# Fitting an antibody to a loop and helices of TsuB

This site on the putative sulfur carrier protein TsuB poses a problem of mixed chemistry. A cysteine-bearing loop and exposed hydrophobic side chains lie among the charged groups of neighboring helices. A binder has to cover the nonpolar surface while compensating any polar group that it takes out of water.

Target sequence: MVIKKLDVVTQVCPFPLIEAKAALAEMVSGDELVIEFDCTQATEAIPQWAAEEGHAITDYQQIGDAAWSITVQKA

Starting antibody Fv: VH: QITLKESGPTLVKPTQTLTLTCTFSGFSLSDSSTAVSWIRQPPGKALEWLASINSKDYKLYNPSLKSRLTVTKDTSKNQVVLTMTNMDPVDTATYYCARNPQAYFAYWGQGTLVTVSS VL: DIQMTQSPSSLSTSVGDRVTITCRASQDIFKYLAWYQQKPGKAPKLLIYDASNLLSGVASRFSGSGSGTDFTFTISSLQPEDVATYFCQQGWGESPTFGQGTKLEIK

Computed backbone of the complex, before any changes:
């Protein structure tokens, strides 16, 4: 099991989601991707994408006034 | 002051490749908060988004046109270039470049009308 | 692909009247909708983002509301300079899409 960090703070929507998809595509089942972002739409878009693909969200927290961290575990 | 300007041919023949350049000032594609997009509007019709490119060279394309589109950037020149292959008269439109700080287009160029005819 | 449907397609009313334009999305787009004004021969001008947030420098007579699939754009008191075509745009999906537009005229 590998844990990878993806820091996409400052990137405009929808690019945090696009980078998360690209990063997870390079990973194997059971690996975790930690995504840090400040695009507000990604607070809703990342969970929806994970649910649609069957990935688990194993952590979700606010890390600043307008910044979040979501951990996605590849199905 | 943020400005964008489209340049390129105004008349293209069917089957030819269109190349448009967006030259901008007041921001840089080295800034991670920056993305530039291409949007077109056929005369009297709705706007249609074509492509976007961000500071990290991630690209998005309209799925219905993806096989015909390429977007590239030259950060040192403050330019973004759109290439669209196999032009057809239905592609006649005003082509805009725009800067999108979020998912919305707050800054637009003046647009350039491209006519595709034999 | 998220389809945006505007109503009405055109509207003719009097100076001082309240104008209401609606936009419906083919799926839930949460609050991620923008409204634009476009005058002939000009690029669109962004007025409202995230359904209800007025851009700086936009007149306070313009407003927006809604979430999910149903959205409303309002001009509280129509002015002569508001003659234009108005478009909604969804900013939720990876592929932004626009409504067909509403042409607004004065009687």
């Amino acid at each position: 099991m590998v844990i990878k960090k993806l820091d996409v703070v400052t990137q405009v929507c929808p690019f945090p989601l696009i980078e998360a998809k690209a990063a997870l595509a390079e990973m194997v089942s059971g690996d975790e991707l930690v995504i840090e972002f400040d695009c507000t739409q990604a607070t809703e878009a990342i969970p929806q994408w994970a649910a649609e693909e069957g990935h688990a969200i194993t952590d979700y927290q606010q890390i600043g006034d307008a910044a979040w961290s979501i951990t996605v575990q590849k199905a | 002051q943020i400005t964008l300007k489209e340049s390129g041919p105004t008349l293209v023949k069917p089957t030819q490749t269109l190349t448009l350049t967006c030259t901008f000032s007041g921001f840089s594609l080295s800034d991670s908060s920056t993305a530039v997009s291409w949007i077109r509007q056929p005369p009297g019709k709705a706007l249609e988004w074509l492509a976007s490119i961000n500071s990290k060279d991630y690209k998005l394309y309209n799925p219905s046109l993806k096989s015909r589109l390429t977007v590239t950037k030259d950060t040192s020149k403050n330019q973004v270039v759109l290439t669209m292959t196999n032009m057809d008269p239905v592609d006649t439109a005003t082509y805009y470049c725009a800067r999108n700080p979020q998912a919305y287009f707050a800054y637009w160029g003046q647009g350039t009308l491209v006519t595709v005819s034999s | 692909d998220i389809q945006m449907t505007q109503s009405p397609s055109s509207l003719s009313t009097s100076v001082g009247d309240r104008v209401t334009i609606t936009c419906r999305a083919s799926q839930d787009i949460f609050k991620y909708l923008a409204w634009y004004q476009q005058k002939p021969g000009k690029a669109p001008k962004l007025l409202i983002y995230d359904a209800s947030n007025l851009l700086s420098g936009v007149a306070s007579r313009f407003s927006g509301s809604g979430s999910g699939t149903d959205f409303t754009f309002t001009i509280s008191s129509l002015q002569p300079e508001d003659v234009a075509t108005y478009f909604c745009q969804q900013g939720w999906g990876e592929s932004p899409t626009f409504g067909q537009g509403t042409k607004l005229e004065i009687k």

Complexes of target and binder are modeled here, so every structure and binding outcome is a prediction, not a measurement. Numbering runs sequentially along each chain rather than following an antibody scheme. Binder residues are labeled heavy or light, and all others belong to the target. Each variant is made from the best design so far, called the parent, and compared with it.

## Around the target's Cys13 loop and Glu44

The first variant changes heavy Asn54 to Ser in CDR-H2 and heavy Ala103 to Ser in CDR-H3. The asparagine rests on target Phe15, while the alanine only grazes Cys13 and Gln41. Predicted binding is about the same, and the parent stays. Heavy Ser54 still meets Phe15, and both heavy Ser103 and the backbone of light Trp92 gain hydrogen bonds to Gln41. Such bonds may only repay the cost of displacing water.

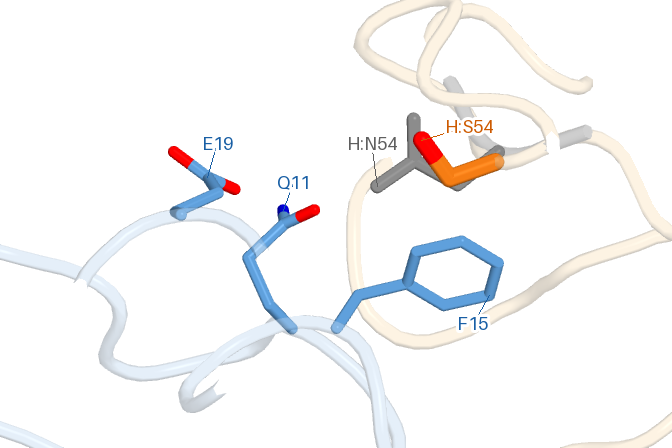
Heavy Asn54 to Ser beside target Gln11, Phe15 and Glu19, with the old side chain gray, the new one orange and the target's residues blue. These views use one predicted model apiece and draw its polar contacts as dashes; the discussion ignores those that don't recur across predictions.

Heavy Ser32 to Pro, in CDR-H1, replaces a hydroxyl that hydrogen bonds to target Thr10. The variant ranks level with the parent and is not kept. Proline merely brushes Thr10, Gln11 and Val12, which suggests that the serine's bond is worth little.

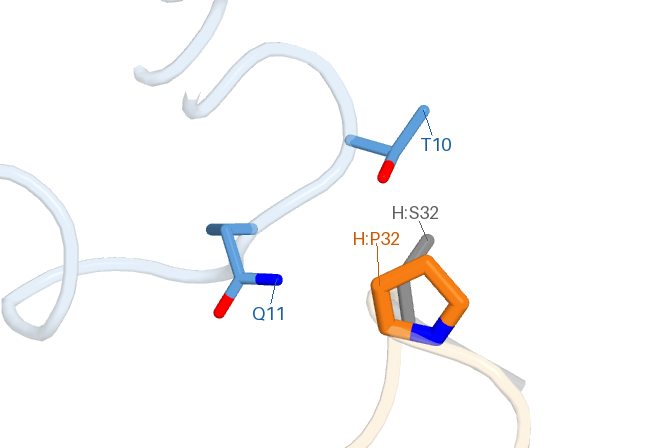
Heavy Ser32 to Pro, with target Thr10 and Gln11.

Heavy Ala103 to Gln comes paired with light Phe30 to Arg in CDR-L1. The alanine hardly reaches target Cys13 and Gln41, and the phenylalanine lies against Glu44. This variant is predicted to bind better and becomes the parent. The glutamine reaches Cys13 and Pro14, while the arginine keeps the Glu44 contact, adds a salt bridge to it and hydrogen bonds to Gln48. A cation plausibly suits that acidic spot better than an aromatic ring, though either edit could account for the gain.

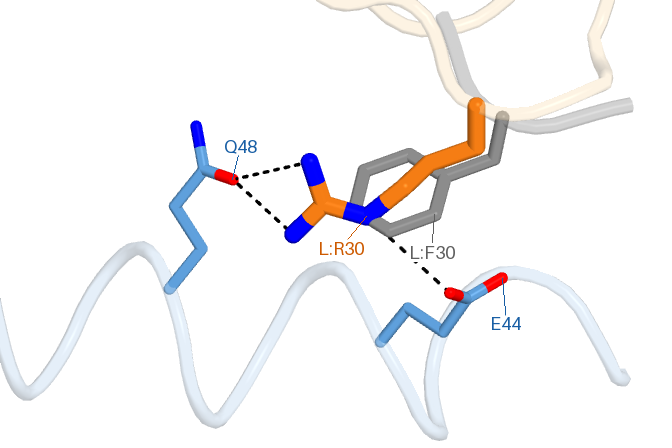
Light Phe30 to Arg, with target Glu44 and Gln48.

The next variant combines heavy Ser32 to Pro, heavy Thr34 to Val and, in CDR-H3, heavy Asn100 to Gln. The serine bonds to target Thr10, and the other two skim Val12. It ranks higher, and all three edits carry forward. Proline rests on Thr10, valine still skims Val12, and heavy Gln100 hydrogen bonds to the Cys13 backbone. Glutamine's extra methylene probably brings its amide within reach, but this variant does not isolate its contribution.

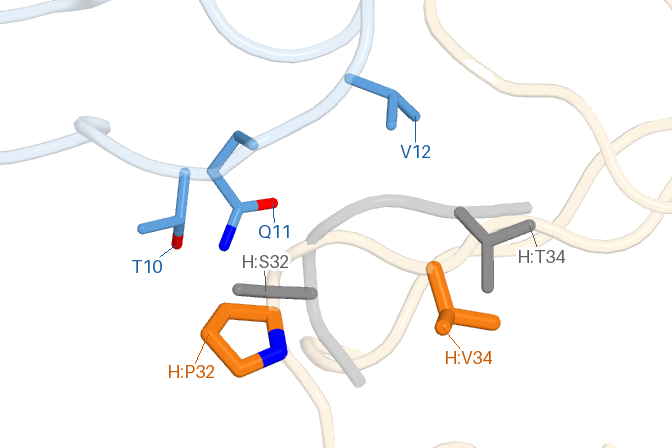
Heavy Ser32 to Pro and heavy Thr34 to Val, with target Thr10, Gln11 and Val12.

Heavy Pro101 to Leu alters a CDR-H3 residue with no lasting target contact. The result is predicted to bind better and is the new parent. Leucine makes no stable contact either, but neighboring heavy Gln102 now lies against Val12 and Cys13 and bonds to the Cys13 backbone. Proline restricts backbone geometry, so removing it may let the loop settle against the target.

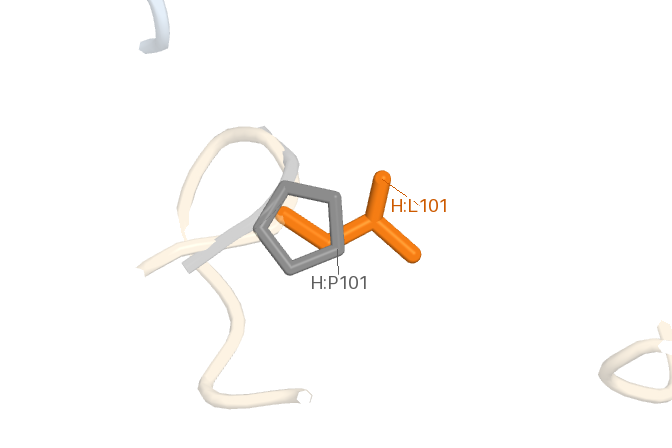
Heavy Pro101 to Leu, with no target residue near enough to draw.

Heavy Ser33 to Arg is tried with light Gly91 to Thr in CDR-L3. The serine sits against target Thr10, and the glycine grazes Gln41. The pair ranks lower and is dropped. Arginine forms a salt bridge with Asp38 and threonine hydrogen bonds to Gln41, yet heavy Gln102 loses its hold on Val12 and Cys13. The new polar contacts seem to displace more valuable ones.

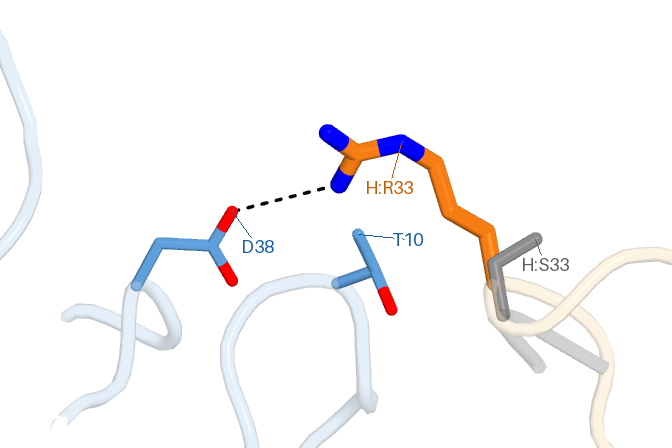
Heavy Ser33 to Arg, with target Thr10 and Asp38.

## The helix carrying target Phe15

One variant joins heavy Asn54 to Asp, heavy Tyr58 to Arg and heavy Gln103 to Gly. The asparagine bonds to target Gln11 and touches Phe15, the tyrosine covers Phe15 and Glu19, and the glutamine meets Cys13. It is predicted to bind far worse. Although arginine pairs with Glu19, the Gln11 side-chain partner is lost, glycine scarcely reaches Cys13, and heavy Ala35 leaves Phe15. Lost packing and a carboxylate beside a hydrophobic ring are both plausible costs.

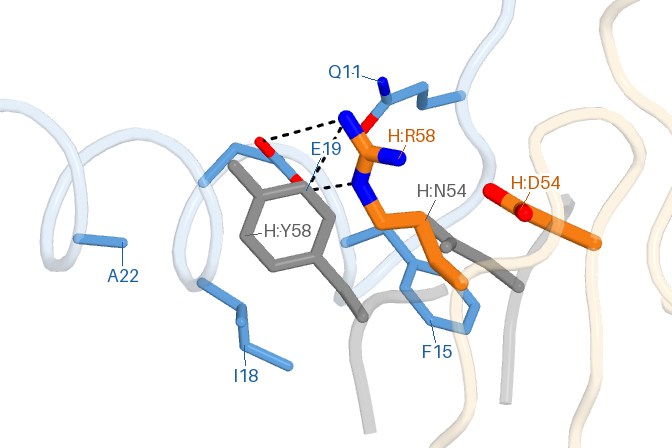
Heavy Tyr58 to Arg and heavy Asn54 to Asp, with target Gln11, Phe15, Ile18 and Glu19.

Light Glu94 to Trp changes a CDR-L3 residue that leans on target Ile18 and forms a salt bridge with Lys21. The variant ranks lower. Tryptophan gives up the charge pair and only brushes Pro14 and Ile18, so its large ring apparently finds too little surface to compensate.

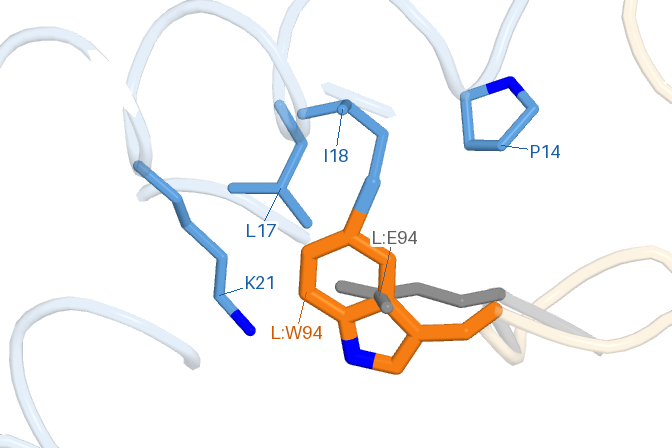
Light Glu94 to Trp, with target Pro14, Leu17, Ile18 and Lys21.

Heavy Pro32 to Gln accompanies heavy Ser52 to Arg. In the parent, the proline's backbone bonds to target Gln11, and the CDR-H2 serine touches Phe15. This combination ranks far lower. Glutamine keeps only a faint contact with Thr10, and arginine meets Phe15 while heavy Ala35 loses it. A long, charged side chain may crowd the space around that ring, though the effects of the two edits cannot be separated.

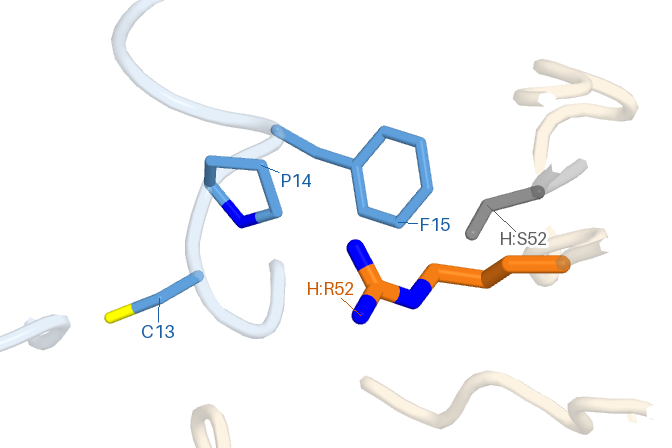
Heavy Ser52 to Arg, with target Cys13, Pro14 and Phe15.

Next come heavy Ser33 to Asp and heavy Lys56 to Tyr. The serine contacts target Thr10, and the CDR-H2 lysine forms a salt bridge with Glu19. The ranking hardly moves, so the parent remains. Aspartate grazes Thr10 and Val12, and tyrosine lies against Gln11. The salt bridge appears replaceable, perhaps because the new packing offsets its loss.

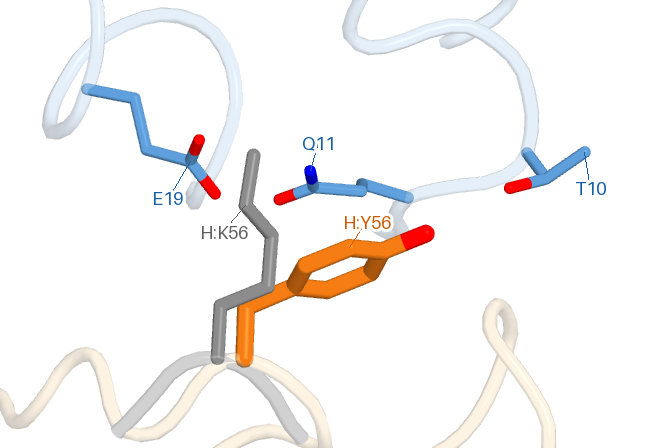
Heavy Lys56 to Tyr, with target Thr10, Gln11 and Glu19.

## CDR-H3 and its neighboring loops

Heavy Gln100 to Leu replaces an amide bonded to the target's Cys13 backbone. The variant is predicted to bind worse. Leucine rests on Val12 but cannot make that bond, and heavy Gln102 also lets go of Val12 and Cys13. This single edit suggests that heavy Gln100 both grips the target and helps position its own loop.

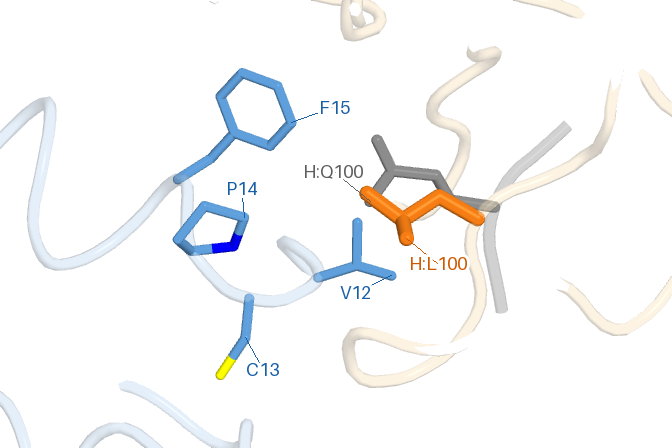
Heavy Gln100 to Leu, with target Val12, Cys13, Pro14 and Phe15.

Heavy Ala106 to Gly in CDR-H3 and light Gly93 to Ser in CDR-L3 both change residues without persistent target contacts. Together they rank higher and enter the parent. Neither new residue engages the target, and heavy Gln102 even loses its packing against Cys13. The contacts do not explain this gain.

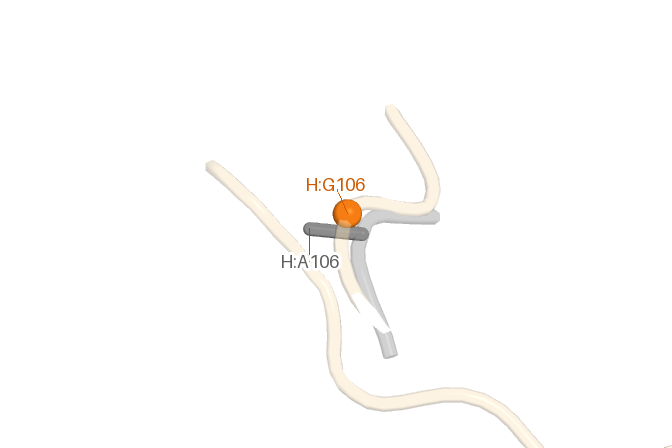
Heavy Ala106 to Gly, with no target residue near enough to draw.

Heavy Pro32 to Ser, heavy Gln103 to Ala and light Ser93 to Gly each restore a starting residue. The proline now only skims target Thr10 and Gln11, the glutamine lies against Cys13 and Gln41, and the serine has no regular partner. The variant ranks lower. The Thr10 hydrogen bond returns, but alanine makes scant contact and heavy Gln102 loses its bond to Cys13. A looser CDR-H3 is a likely cause, although the other reversions may contribute.

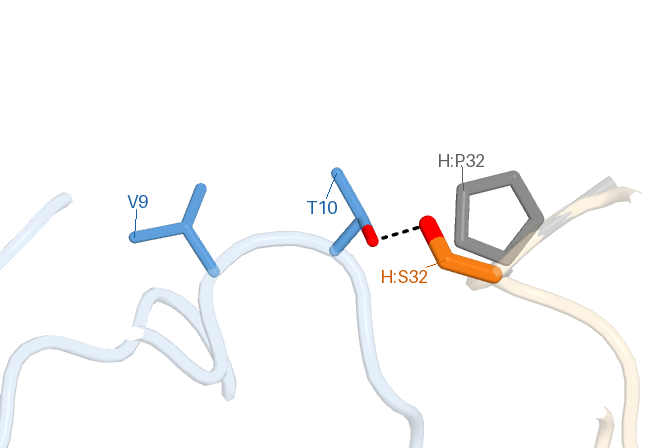
Heavy Pro32 to Ser, with target Val9 and Thr10.

Heavy Ser33 to Gly is combined with heavy Tyr58 to Arg. The serine brushes target Thr10 and Val12, and the tyrosine covers Phe15 and Glu19. Predicted binding is essentially unchanged, and neither edit is kept. Glycine remains marginal, while arginine lies along Phe15 and Ile18 and pairs with Glu19 as heavy Lys56 loses that partner. One salt bridge seems simply to replace another. This also hints that the earlier large loss involving heavy Arg58 owes more to its companions, heavy Asp54 and heavy Gly103.

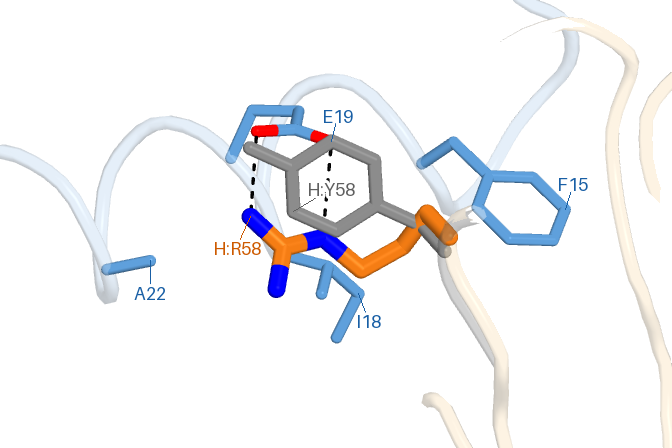
Heavy Tyr58 to Arg, with target Phe15, Ile18, Glu19 and Ala22.

Another variant carries heavy Pro32 to Leu, heavy Asn54 to Val and heavy Gln102 to Glu. The proline grazes target Thr10 and Gln11, and the asparagine bonds to Gln11 and touches Phe15. The glutamine contacts Val12 and Cys39 and bonds to the Cys13 backbone. The variant is predicted to bind much worse. Leucine's backbone bonds to Gln11, valine keeps only Phe15, and glutamate retains Val12 and Cys13 but loses Cys39. Heavy Ala35 again leaves Phe15. Disturbed packing there, or a new negative charge near target Asp38, could be responsible.

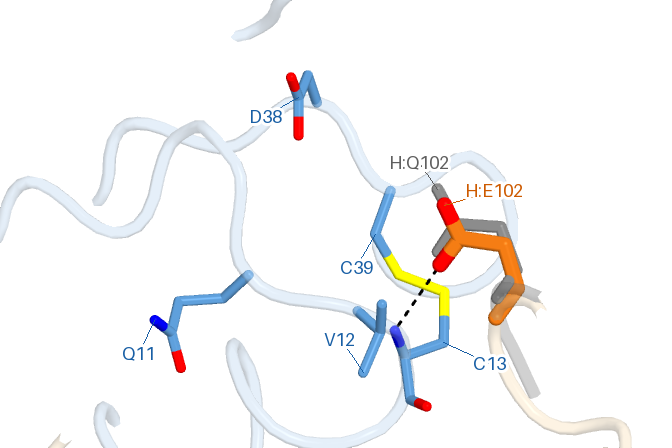
Heavy Gln102 to Glu, with target Val12, Cys13, Asp38 and Cys39.

## The light chain and the patch around target Ile18

Light Ile29 to Val shortens a CDR-L1 residue that has no regular contact with the target. It ranks alongside the parent, which is retained. Valine also stays out of the interface, and a new contact between heavy Ser52 and Phe15 brings no evident benefit.

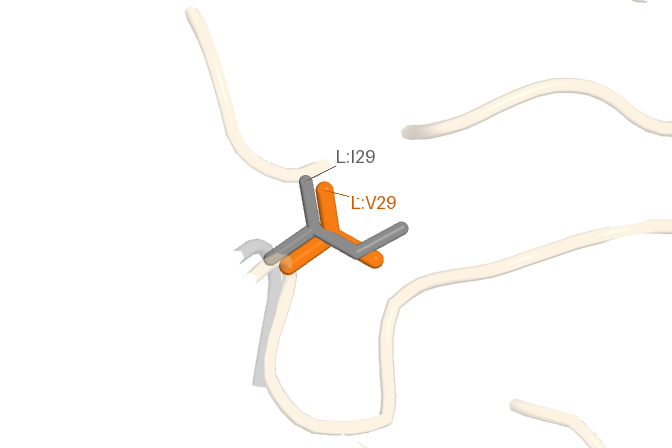
Light Ile29 to Val, with no target residue near enough to draw.

Heavy Gln102 to Tyr, light Tyr32 to Thr and light Glu94 to Tyr are made together. The glutamine holds target Val12, Cys13 and Cys39. The original tyrosine lies across Thr40, Gln41 and Glu44, bonding to Glu44 and the Thr40 backbone, and the glutamate meets Ile18 and Lys21. This variant ranks far lower. Its modeled placement is too uncertain to read contacts from. Removing several polar anchors at once is a reasonable explanation, but no single edit can be blamed.

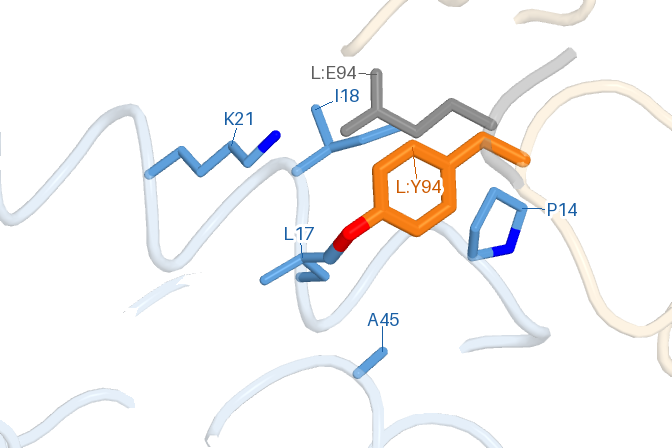
Light Glu94 to Tyr, with target Pro14, Leu17, Ile18 and Lys21.

Heavy Pro32 to Met is tried with heavy Leu60 to Phe and light Gly91 to Asn. The CDR-H2 leucine nestles against target Pro14, Phe15 and Ile18, whereas the proline only skims Thr10 and Gln11, and the glycine Gln41. The variant is predicted to bind far worse, and no reliable arrangement of the complex emerges. The larger side chains may overfill a close fit, but there are no contacts to confirm this.

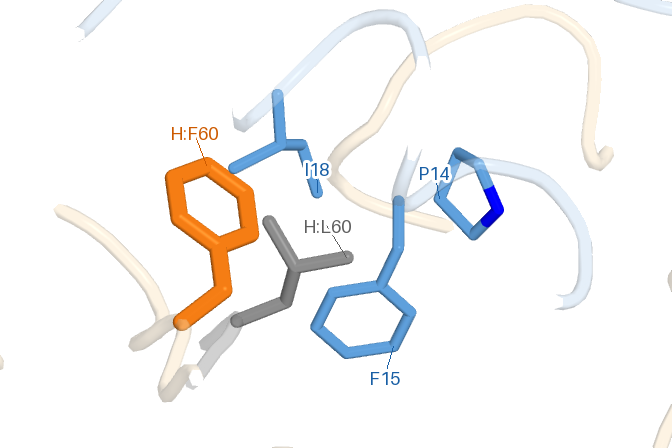
Heavy Leu60 to Phe, with target Pro14, Phe15 and Ile18.

## The interface as a whole

The best design is the parent established by heavy Ala106 to Gly and light Gly93 to Ser. It also carries light Arg30 and, on the heavy chain, Pro32, Val34, Gln100, Leu101 and Gln103. It is predicted to bind far better than the start, and its interface is modeled with confidence.

Final sequence: VH: QITLKESGPTLVKPTQTLTLTCTFSGFSLSDPSVAVSWIRQPPGKALEWLASINSKDYKLYNPSLKSRLTVTKDTSKNQVVLTMTNMDPVDTATYYCARQLQQYFGYWGQGTLVTVSS VL: DIQMTQSPSSLSTSVGDRVTITCRASQDIRKYLAWYQQKPGKAPKLLIYDASNLLSGVASRFSGSGSGTDFTFTISSLQPEDVATYFCQQGWSESPTFGQGTKLEIK

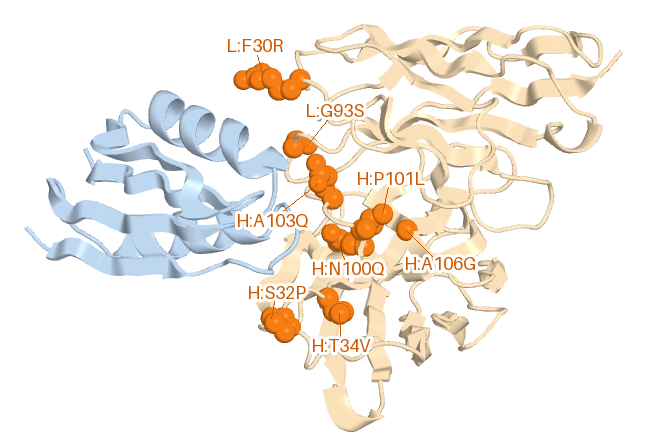
The final complex, with the target pale blue, the binder pale orange and the side chains that differ from the start as orange spheres.

At the target's Cys13 loop, the predictions favor long, neutral amides. Heavy Gln100 and heavy Gln102 bond to the backbone, and heavy Gln103 fills the space beside Cys13 and Gln41. Leucine is preferred to proline at heavy 101, probably through its effect on loop shape.

Around target Phe15, the favored design keeps a cover of small and nonpolar or aromatic side chains in heavy Ala35, heavy Leu60 and heavy Tyr58, joined by the neutral amide of heavy Asn54. The light chain supplies complementary charge, with light Arg30 facing Glu44 and light Glu94 facing Lys21. The rings of light Tyr32 and light Trp92 cover the helix around Gln41 and Glu44.

The predictions argue against trading heavy Gln100 for leucine or light Glu94 for a large ring. Less certainly, because those edits come in groups, they disfavor shortening heavy 103, placing acids at heavy 54 or heavy 102, and adding bulk at heavy 52, heavy 60 or light 91. Heavy 56 and heavy 58 appear more tolerant. Judge any new hydrogen bond or salt bridge by whether the modeled grip on the Cys13 backbone and the packing around Phe15 survive it.